Interviewer: What surface does this antibody Fv cover on its target, a bacteriocin immunity protein from Leuconostoc?

The target sequence is MNSQKQQLWDNMSVLVTDNTLSEMEKEILGIANKALRGGLDEEMIAIDLKHELSFLSSNQPLSKNMGPFLTELSRLYLDYDRRDNMSI

The starting Fv is VH: QITLKESGPTLVKPTQTLTLTCTFSGFWDWLRLGAVSWIRQPPGKALEWLASINSRDGKRYNPSLKSRLTVTKDTSKNQVVLTMTNMDPVDTATYYCARETGSQIGYWGQGTLVTVSS VL: DIQMTQSPSSLSTSVGDRVTITCRASQDISNILAWYQQKPGKAPKLLIYDATRLLSGVASRFSGSGSGTDFTFTISSLQPEDVATYFCQQGYSTPFTFGQGTKLEIK

Modelled complex:
């Protein structure tokens, strides 16, 4: 796991305790953090997080501090940089 | 680590109802985020997705089998249950419970062979 | 339902050879296509998702390409441990559907 990915997950561990997040947001991040610490594949965790947070955001806006996290998650665990540099 | 394990009868007679239980262990909270699906594989044939149940009790069924399938969960027991009515010899297959990860299947149980014969 | 047509149904080739397996969807599925490896008596193992994304811990000799309706799975240099059946799966809509599989053997 590269240093940018490690920083993402470290930031998530801080977000889990952020009282400005909704209860559902904290629950989702808390479960993901526990799974990561238990040795589950971080790419599988990233796919699940993106899916669950996208569903949550379709019902109501995510909390302010979730935006940067979701943006970075999507950049690191999708091939976003290649898609930005290539004709789609 | 996550494990999923199928349990239930291995031999069923035609017309009977099959009940399969998926028991998960390890980080069981992880199943609360995504979906658990049931997938079968007849001997030597393609996999067939049957049903899924997500963390919000949302259920999806293969339309070709919808009238025969019911999926439920019991989070207190870390279990997902599939029932399939009116079993027929063509339903002989290995049945898997699995954890959907996005639009694909990231984690699979070992599978259980169910034979339907008189 | 979206039909997945996989080709070839079986393939026998030598260690070190390049292997190519194709999968065609009956309608546009964007890039929402996964590839699995299944060894005899075992459950499938996810190798590739979103057509091209190699799962962590999967050997770099495996790759995927394509979008829309036509998809390709490649093993750049076949190894003895790659003997298995390989399946594609669309996740664009339910029911999720699978190709019939390609049985890969070493001659």
């Amino acid at each position: 796991m590269n240093s940018q990915k490690q920083q993402l997950w470290d930031n998530m561990s801080v977000l889990v305790t952020d009282n400005t997040l909704s209860e559902m947001e904290k629950e989702i991040l808390g479960i993901a953090n526990k799974a990561l610490r238990g040795g589950l594949d971080e790419e599988m965790i990233a796919i699940d997080l993106k899916h669950e947070l996208s569903f949550l955001s379709s019902n109501q806006p995510l909390s302010k501090n979730m935006g940067p996290f979701l943006t970075e998650l999507s950049r690191l665990y999708l091939d976003y940089d290649r898609r930005d540099n290539m004709s789609i | 680590q996550i494990t999923l394990k199928e349990s239930g009868p291995t031999l069923v007679k035609p017309t009977q109802t099959l009940t399969l239980t998926c028991t998960f262990s390890g980080f069981w909270d992880w199943l609360r985020l995504g979906a658990v699906s049931w997938i079968r594989q007849p001997p030597g044939k393609a996999l067939e997705w049957l049903a899924s149940i997500n963390s919000r009790d949302g259920k999806r069924y293969n339309p070709s089998l919808k009238s025969r399938l019911t999926v439920t969960k019991d989070t207190s027991k870390n279990q997902v249950v599939l029932t399939m009515t009116n079993m027929d010899p063509v339903d002989t297959a290995t049945y898997y419970c699995a954890r959907e990860t996005g639009s694909q299947i990231g984690y699979w149980g070992q599978g259980t062979l169910v034979t339907v014969s008189s | 339902d979206i039909q997945m047509t996989q080709s070839p149904s079986s393939l026998s080739t030598s260690v070190g050879d390049r292997v190519t397996i194709t999968c065609r969807a009956s309608q546009d599925i964007s890039n929402i296509l996964a590839w699995y490896q299944q060894k005899p008596g075992k459950a499938p193992k996810l190798l590739i998702y979103d057509a091209t994304r190699l799962l962590s811990g999967v050997a770099s000799r495996f790759s995927g390409s394509g979008s829309g309706t036509d998809f390709t799975f490649t093993i750049s240099s076949l190894q003895p441990e790659d003997v298995a059946t390989y399946f594609c799966q669309q996740g664009y809509s339910t029911p999720f559907t699978f190709g019939q599989g390609t049985k890969l053997e070493i001659k």

Designer: A mostly helical face, where hydrophobic Ile31, Leu40, Met44 and Ile47 lie among acidic Glu27, Glu43, Asp48 and Glu52. Target residues have no prefix, while H: and L: mark the binder's heavy and light chains, each numbered sequentially. All structures and binding outcomes here are computed predictions, not measurements. Each mutant is built on and compared with the reference, the best design so far.

Interviewer: In CDR-H1, H:Arg32 forms a salt bridge with Glu27. What does H:Arg32Tyr do?

Designer: It ties with the reference in silico and is not kept. Tyrosine finds no lasting contact, so that bridge seems to contribute little.

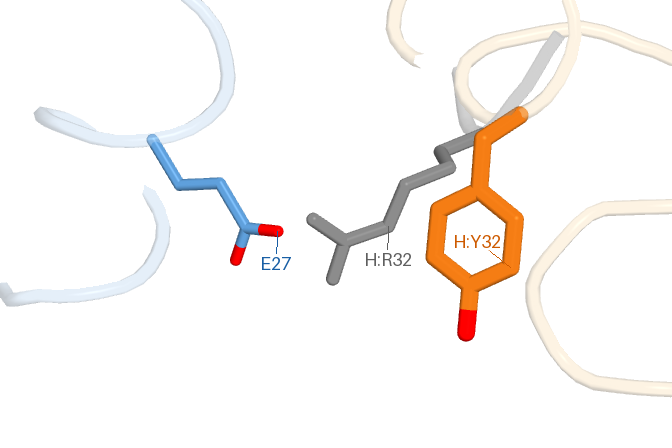
H:Arg32Tyr near Glu27, with the old side chain gray, the new one orange and the target blue. Only one of the repeated predictions is pictured each time, with dashes for its possible hydrogen bonds; the text counts only contacts that most of the models share.

Interviewer: And H:Thr101Val, where the CDR-H3 threonine rests against Met44 and Ile47?

Designer: This mutant outperforms in silico and becomes the reference. Valine touches the same pair. It has threonine's branched shape with a methyl replacing the hydroxyl, which probably suits these nonpolar neighbours.

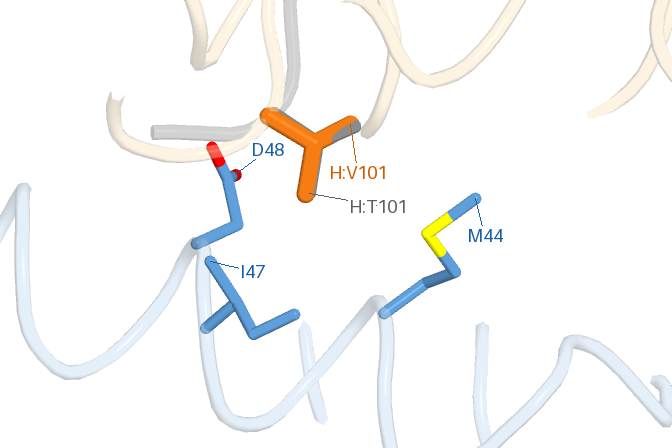
H:Thr101Val with Met44, Ile47 and Asp48.

Interviewer: H:Tyr107 in CDR-H3 contacts Met44, while L:Arg53 in CDR-L2 meets Tyr77 and hydrogen-bonds to the Leu78 backbone. What about H:Tyr107Arg with L:Arg53Ile?

Designer: The pair underperforms badly in silico, and the Fv cannot be placed reliably. Putting charge beside Met44 or losing the hydrogen bond could each be responsible.

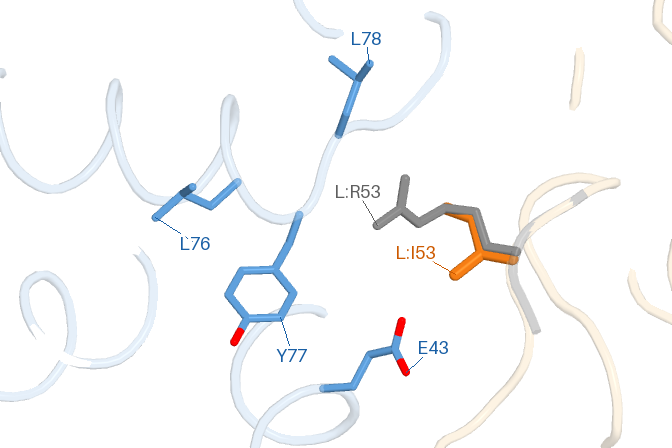
L:Arg53Ile laid onto the reference pose, with Glu43, Tyr77 and Leu78.

Interviewer: In CDR-H3, H:Glu100 grazes Asp48, and H:Gly102 brushes Ile47, Asp48 and His51. How do H:Glu100Tyr and H:Gly102Tyr fare together?

Designer: They underperform by a wide margin in silico. No dependable pose emerges. Two added rings may crowd the interface, though their effects cannot be separated.

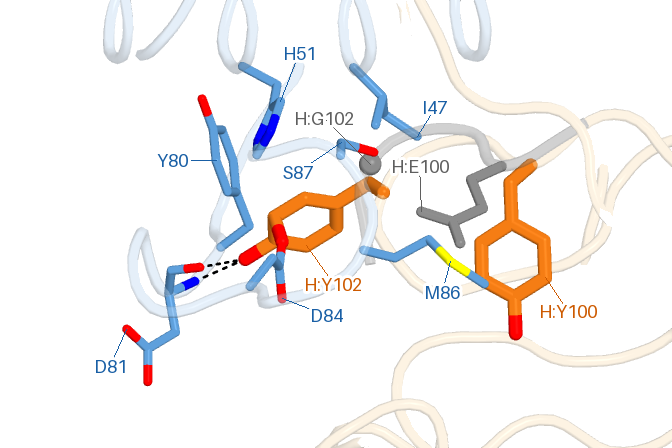
H:Glu100Tyr and H:Gly102Tyr with Ile47, His51, Tyr80 and Met86.

Interviewer: What if that same glycine changes alone, as H:Gly102Phe?

Designer: The mutant greatly underperforms in silico, with its placement uncertain. One ring here is enough, perhaps because the loop lies too close to the target or needs glycine's backbone freedom.

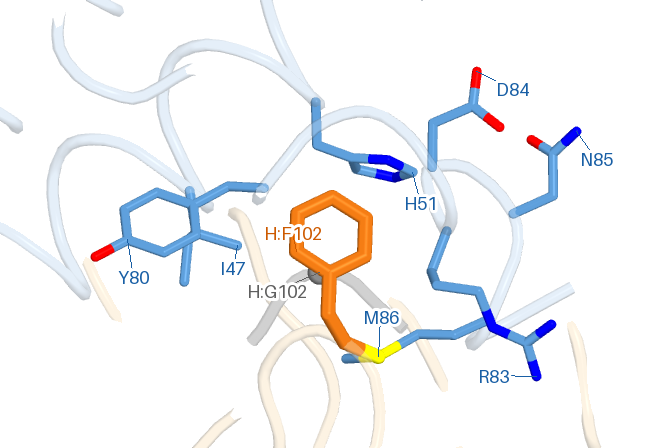
H:Gly102Phe with Ile47, His51, Tyr80 and Arg83.

Interviewer: L:Phe96 in CDR-L3 has no stable target contact. What comes of L:Phe96Leu?

Designer: It comes out about level in silico, so phenylalanine stays. Leucine also makes no consistent contact. Elsewhere H:Trp30 loses touch with Ile31, at no apparent cost.

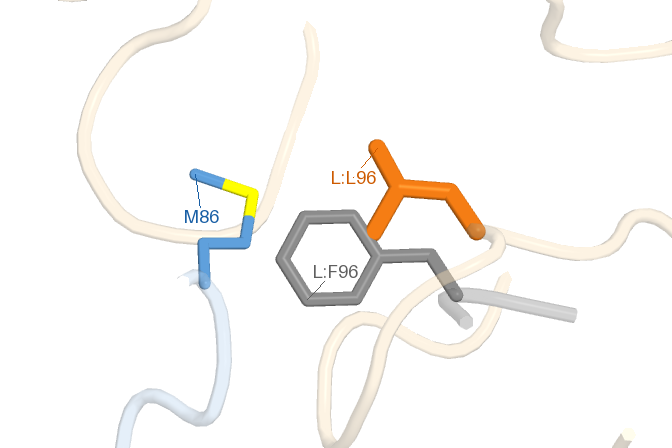
L:Phe96Leu with Met86.

Interviewer: H:Gly34 in CDR-H1 skims Asp48 and Glu52, and H:Gly106 in CDR-H3 just reaches Met44. What about H:Gly34Tyr plus H:Gly106Glu?

Designer: In silico they underperform severely, leaving no trustworthy pose. The ring may not fit, or the glutamate may be unwelcome on an acidic face; neither edit can be singled out.

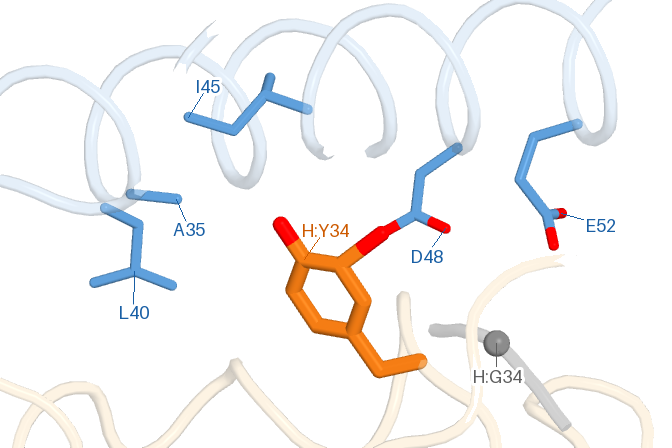
H:Gly34Tyr with Ile45, Asp48 and Glu52.

Interviewer: H:Leu33 in CDR-H1 lies against Ile28, Ile31 and Glu52. How does H:Leu33Lys compare?

Designer: It outperforms in silico and is carried forward. Lysine keeps the Ile31 contact, drops Ile28 and forms a salt bridge with Glu52, which H:Arg56 gives up. H:Phe27 also gains contact with Ala35, and L:Leu55 with Glu43. A hydrocarbon stem with a positive tip plausibly suits this border between nonpolar and acidic surface.

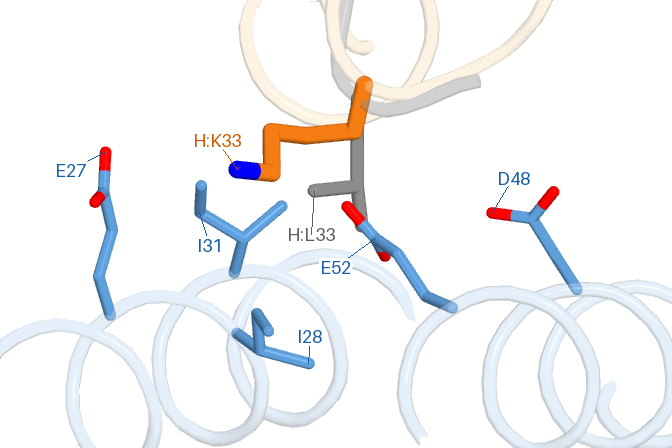
H:Leu33Lys with Ile28, Ile31 and Glu52.

Interviewer: H:Gly102 now lightly touches Ile47 and His51, and L:Leu54 in CDR-L2 grazes Glu43. What happens with H:Gly102Ala and L:Leu54Val?

Designer: This mutant underperforms heavily in silico and has no settled pose. Every mutant replacing H:Gly102 has fared this way, suggesting that even a methyl is too much, although the light-chain edit may contribute.

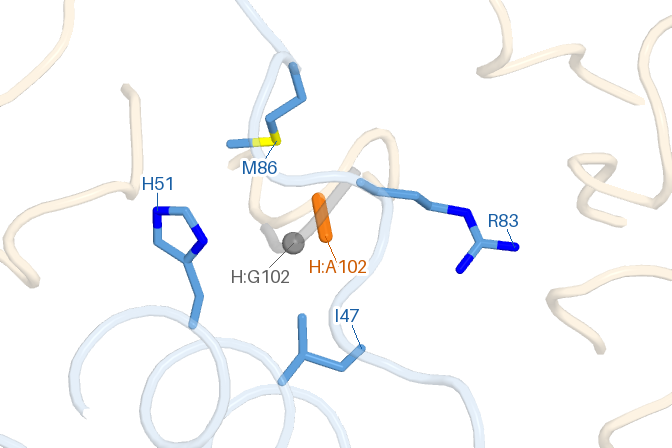
H:Gly102Ala with Ile47, His51, Arg83 and Met86.

Interviewer: How does L:Phe96Leu fare on the current reference, where the phenylalanine still lacks a steady target partner?

Designer: Here it underperforms in silico. Leucine gains no partner, but the pose shifts. L:Ser56 moves its backbone hydrogen bond from Glu43 to Asp41, and L:Arg53 loses its bond to the Tyr77 backbone and approaches the like-charged Lys5. The effect looks indirect and dependent on the surrounding sequence.

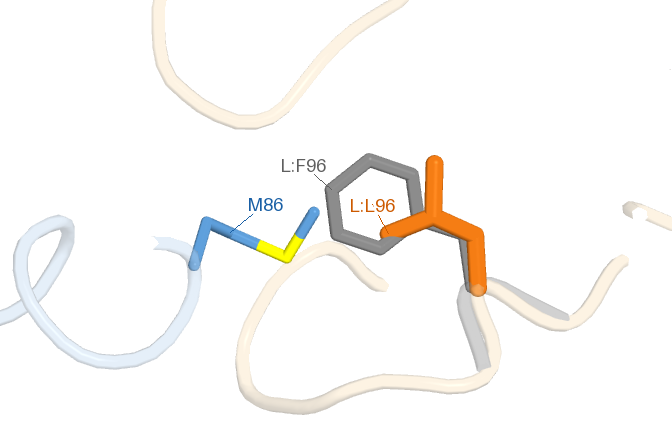
L:Phe96Leu with Met86, the old binder laid onto the new pose.

Interviewer: L:Leu55 in CDR-L2 sits against Glu43 and Met44. What about L:Leu55Val?

Designer: It underperforms sharply in silico, with no reliable placement. Valine is also hydrophobic, but it is shorter and branches nearer the backbone, so reach and shape probably matter here.

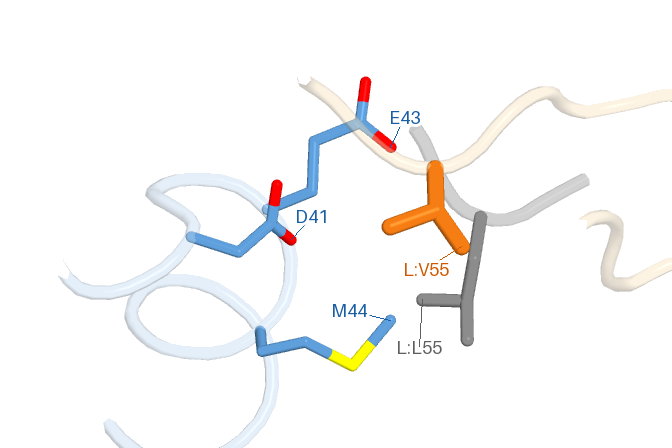
L:Leu55Val with Asp41, Glu43 and Met44.

Interviewer: And H:Lys33Gly, at the lysine that touches Ile31 and pairs with Glu52?

Designer: Glycine underperforms by a long way in silico. It makes a backbone hydrogen bond to Glu52, but the Fv shifts: H:Asp29 loses its salt bridge with Lys34, and H:Trp30 leaves Ala35 and Leu40. Both leucine and lysine reach Ile31, and that support may hold the loop in place.

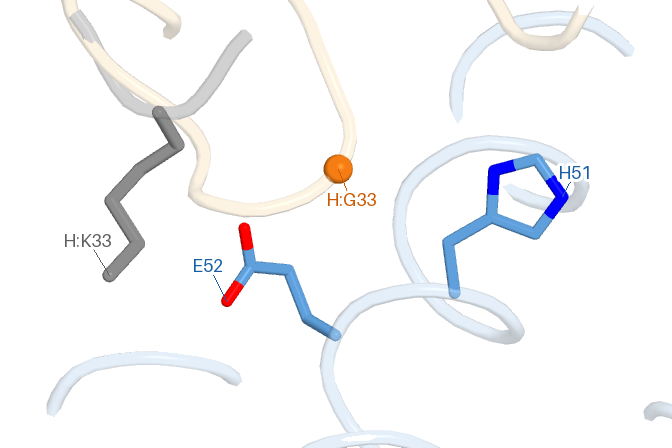
H:Lys33Gly with His51 and Glu52, the old binder laid onto the new pose.

Interviewer: What does L:Leu54Arg do, given that leucine's glancing contact with Glu43?

Designer: It roughly matches the reference in silico and is not adopted. Arginine also only brushes Glu43, apparently too loosely for the opposite charges to help.

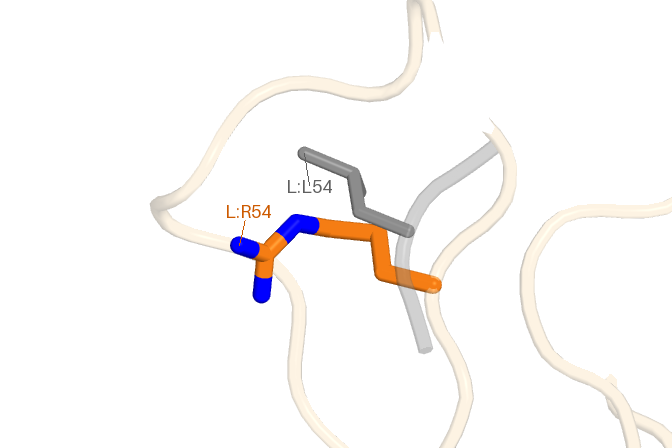
L:Leu54Arg, with no target residue near enough to draw.

Interviewer: Neither H:Trp28 in CDR-H1 nor H:Arg60 in CDR-H2 consistently touches the target. What about H:Trp28Glu with H:Arg60Ser?

Designer: Together they greatly outperform in silico, giving a new reference. Neither new residue makes a steady contact, so the contacts do not explain the gain, and neither edit can take the credit alone.

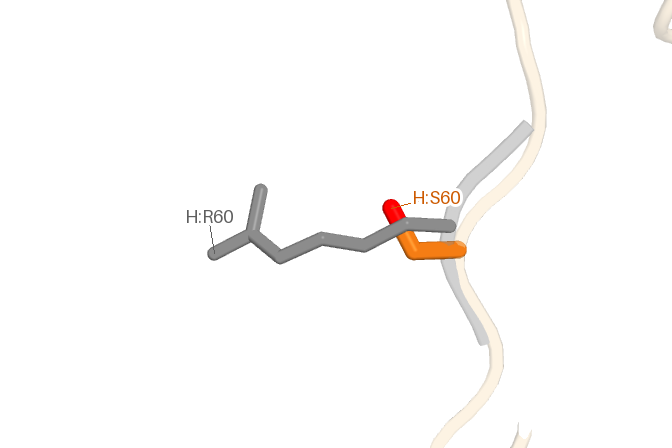
H:Arg60Ser, with no target residue within drawing range.

Interviewer: H:Phe27 in CDR-H1 covers Ala35, Gly38 and Leu40, while L:Asp50 in CDR-L2 has no regular target partner. How do H:Phe27Arg and L:Asp50Gly do?

Designer: They underperform markedly in silico, by a large margin. Neither new residue holds a contact, the pose moves, H:Ile2 leaves Leu40, and the H:Asp29 bridge to Lys34 breaks. Losing the ring from a nonpolar patch is the likelier cause, though it is not isolated.

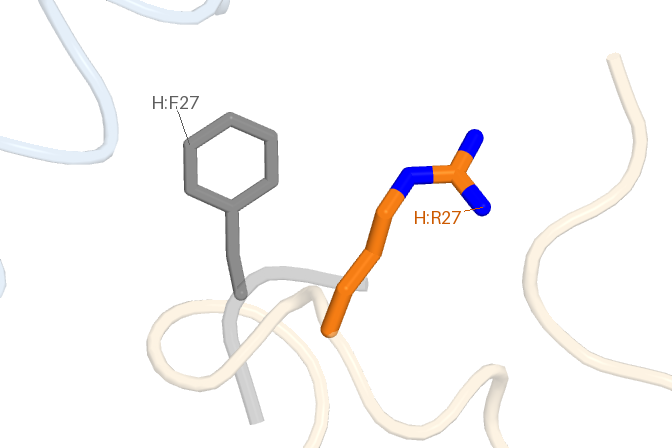
H:Phe27Arg, the old binder laid onto the new pose, with no target residue close enough to show.

Interviewer: H:Arg99 in CDR-H3 makes a salt bridge with Asp48. What follows from H:Arg99Asn?

Designer: In silico it underperforms steeply. Asparagine makes no lasting contact, the Fv shifts, and L:Leu55 and L:Ser56 both let go of Glu43. A short, neutral side chain presumably cannot replace arginine as an anchor to Asp48.

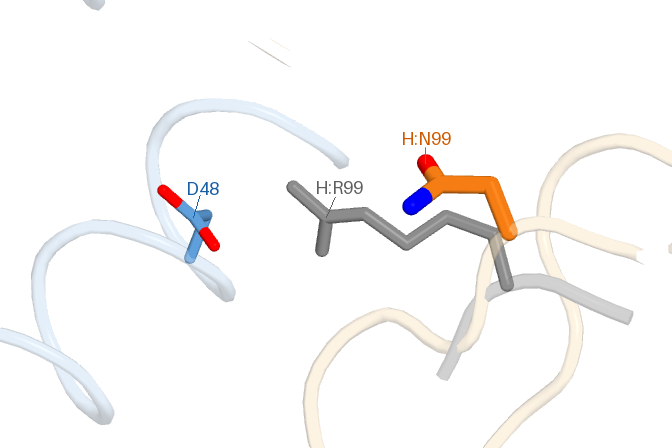
H:Arg99Asn with Asp48.

Interviewer: L:Asn31 in CDR-L1 has no persistent target contact, while framework L:Tyr49 lies against Glu43 and Ile47 and hydrogen-bonds to Glu43. What about L:Asn31Val with L:Tyr49Trp?

Designer: The mutant underperforms in silico. Valine finds no partner, and tryptophan keeps Ile47 but loses Glu43, while H:Trp30 gains a hydrogen bond to Asp48. The missing tyrosine hydroxyl may explain the decline, but both edits remain candidates.

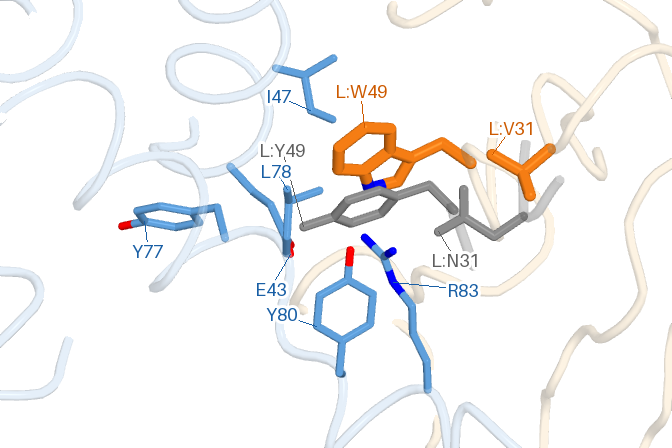
L:Tyr49Trp and L:Asn31Val with Glu43, Ile47, Tyr77 and Tyr80.

Interviewer: Which design ranks best overall?

Designer: The one carrying H:Thr101Val, H:Leu33Lys, H:Trp28Glu and H:Arg60Ser. It far outperforms the start in silico, with a confidently predicted interface.

Its sequence is VH: QITLKESGPTLVKPTQTLTLTCTFSGFEDWLRKGAVSWIRQPPGKALEWLASINSRDGKSYNPSLKSRLTVTKDTSKNQVVLTMTNMDPVDTATYYCAREVGSQIGYWGQGTLVTVSS VL: DIQMTQSPSSLSTSVGDRVTITCRASQDISNILAWYQQKPGKAPKLLIYDATRLLSGVASRFSGSGSGTDFTFTISSLQPEDVATYFCQQGYSTPFTFGQGTKLEIK

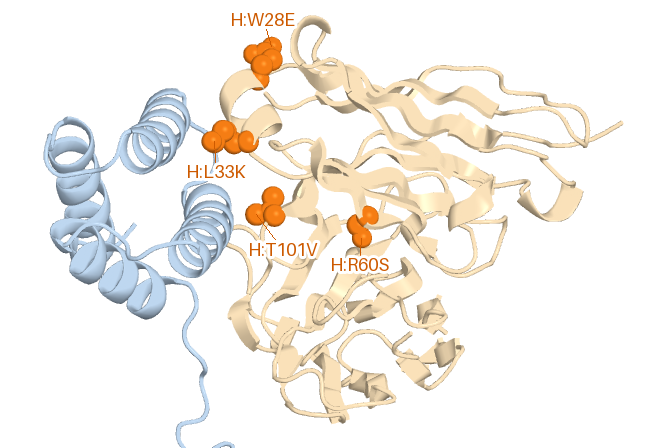
The whole final complex, target pale blue and binder pale orange, with side chains that differ from the start as orange spheres.

Interviewer: So what does this target want from a binder?

Designer: The predictions favor nonpolar cover over two patches. H:Phe27 and H:Trp30 lay rings over the region of Ile31, Ala35 and Leu40, while H:Val101, H:Tyr107, L:Tyr49 and L:Leu55 surround Met44 and Ile47.

They also favor specific partners for the acids: arginine at H:99 for Asp48, and probably tyrosine at L:49 for Glu43. At H:33 they prefer a side chain that reaches Ile31, with lysine the best tried, although its Glu52 bridge is absent from the final model. Away from the contacts, they favor H:Glu28 and H:Ser60 as a pair.

They argue against shortening H:Lys33, H:Arg99 or L:Leu55, swapping L:Phe96 for leucine, and adding bulk at H:Gly102. On the weaker evidence of paired edits, H:Phe27, H:Gly34, H:Gly106, H:Tyr107 and L:Arg53 are also best left alone.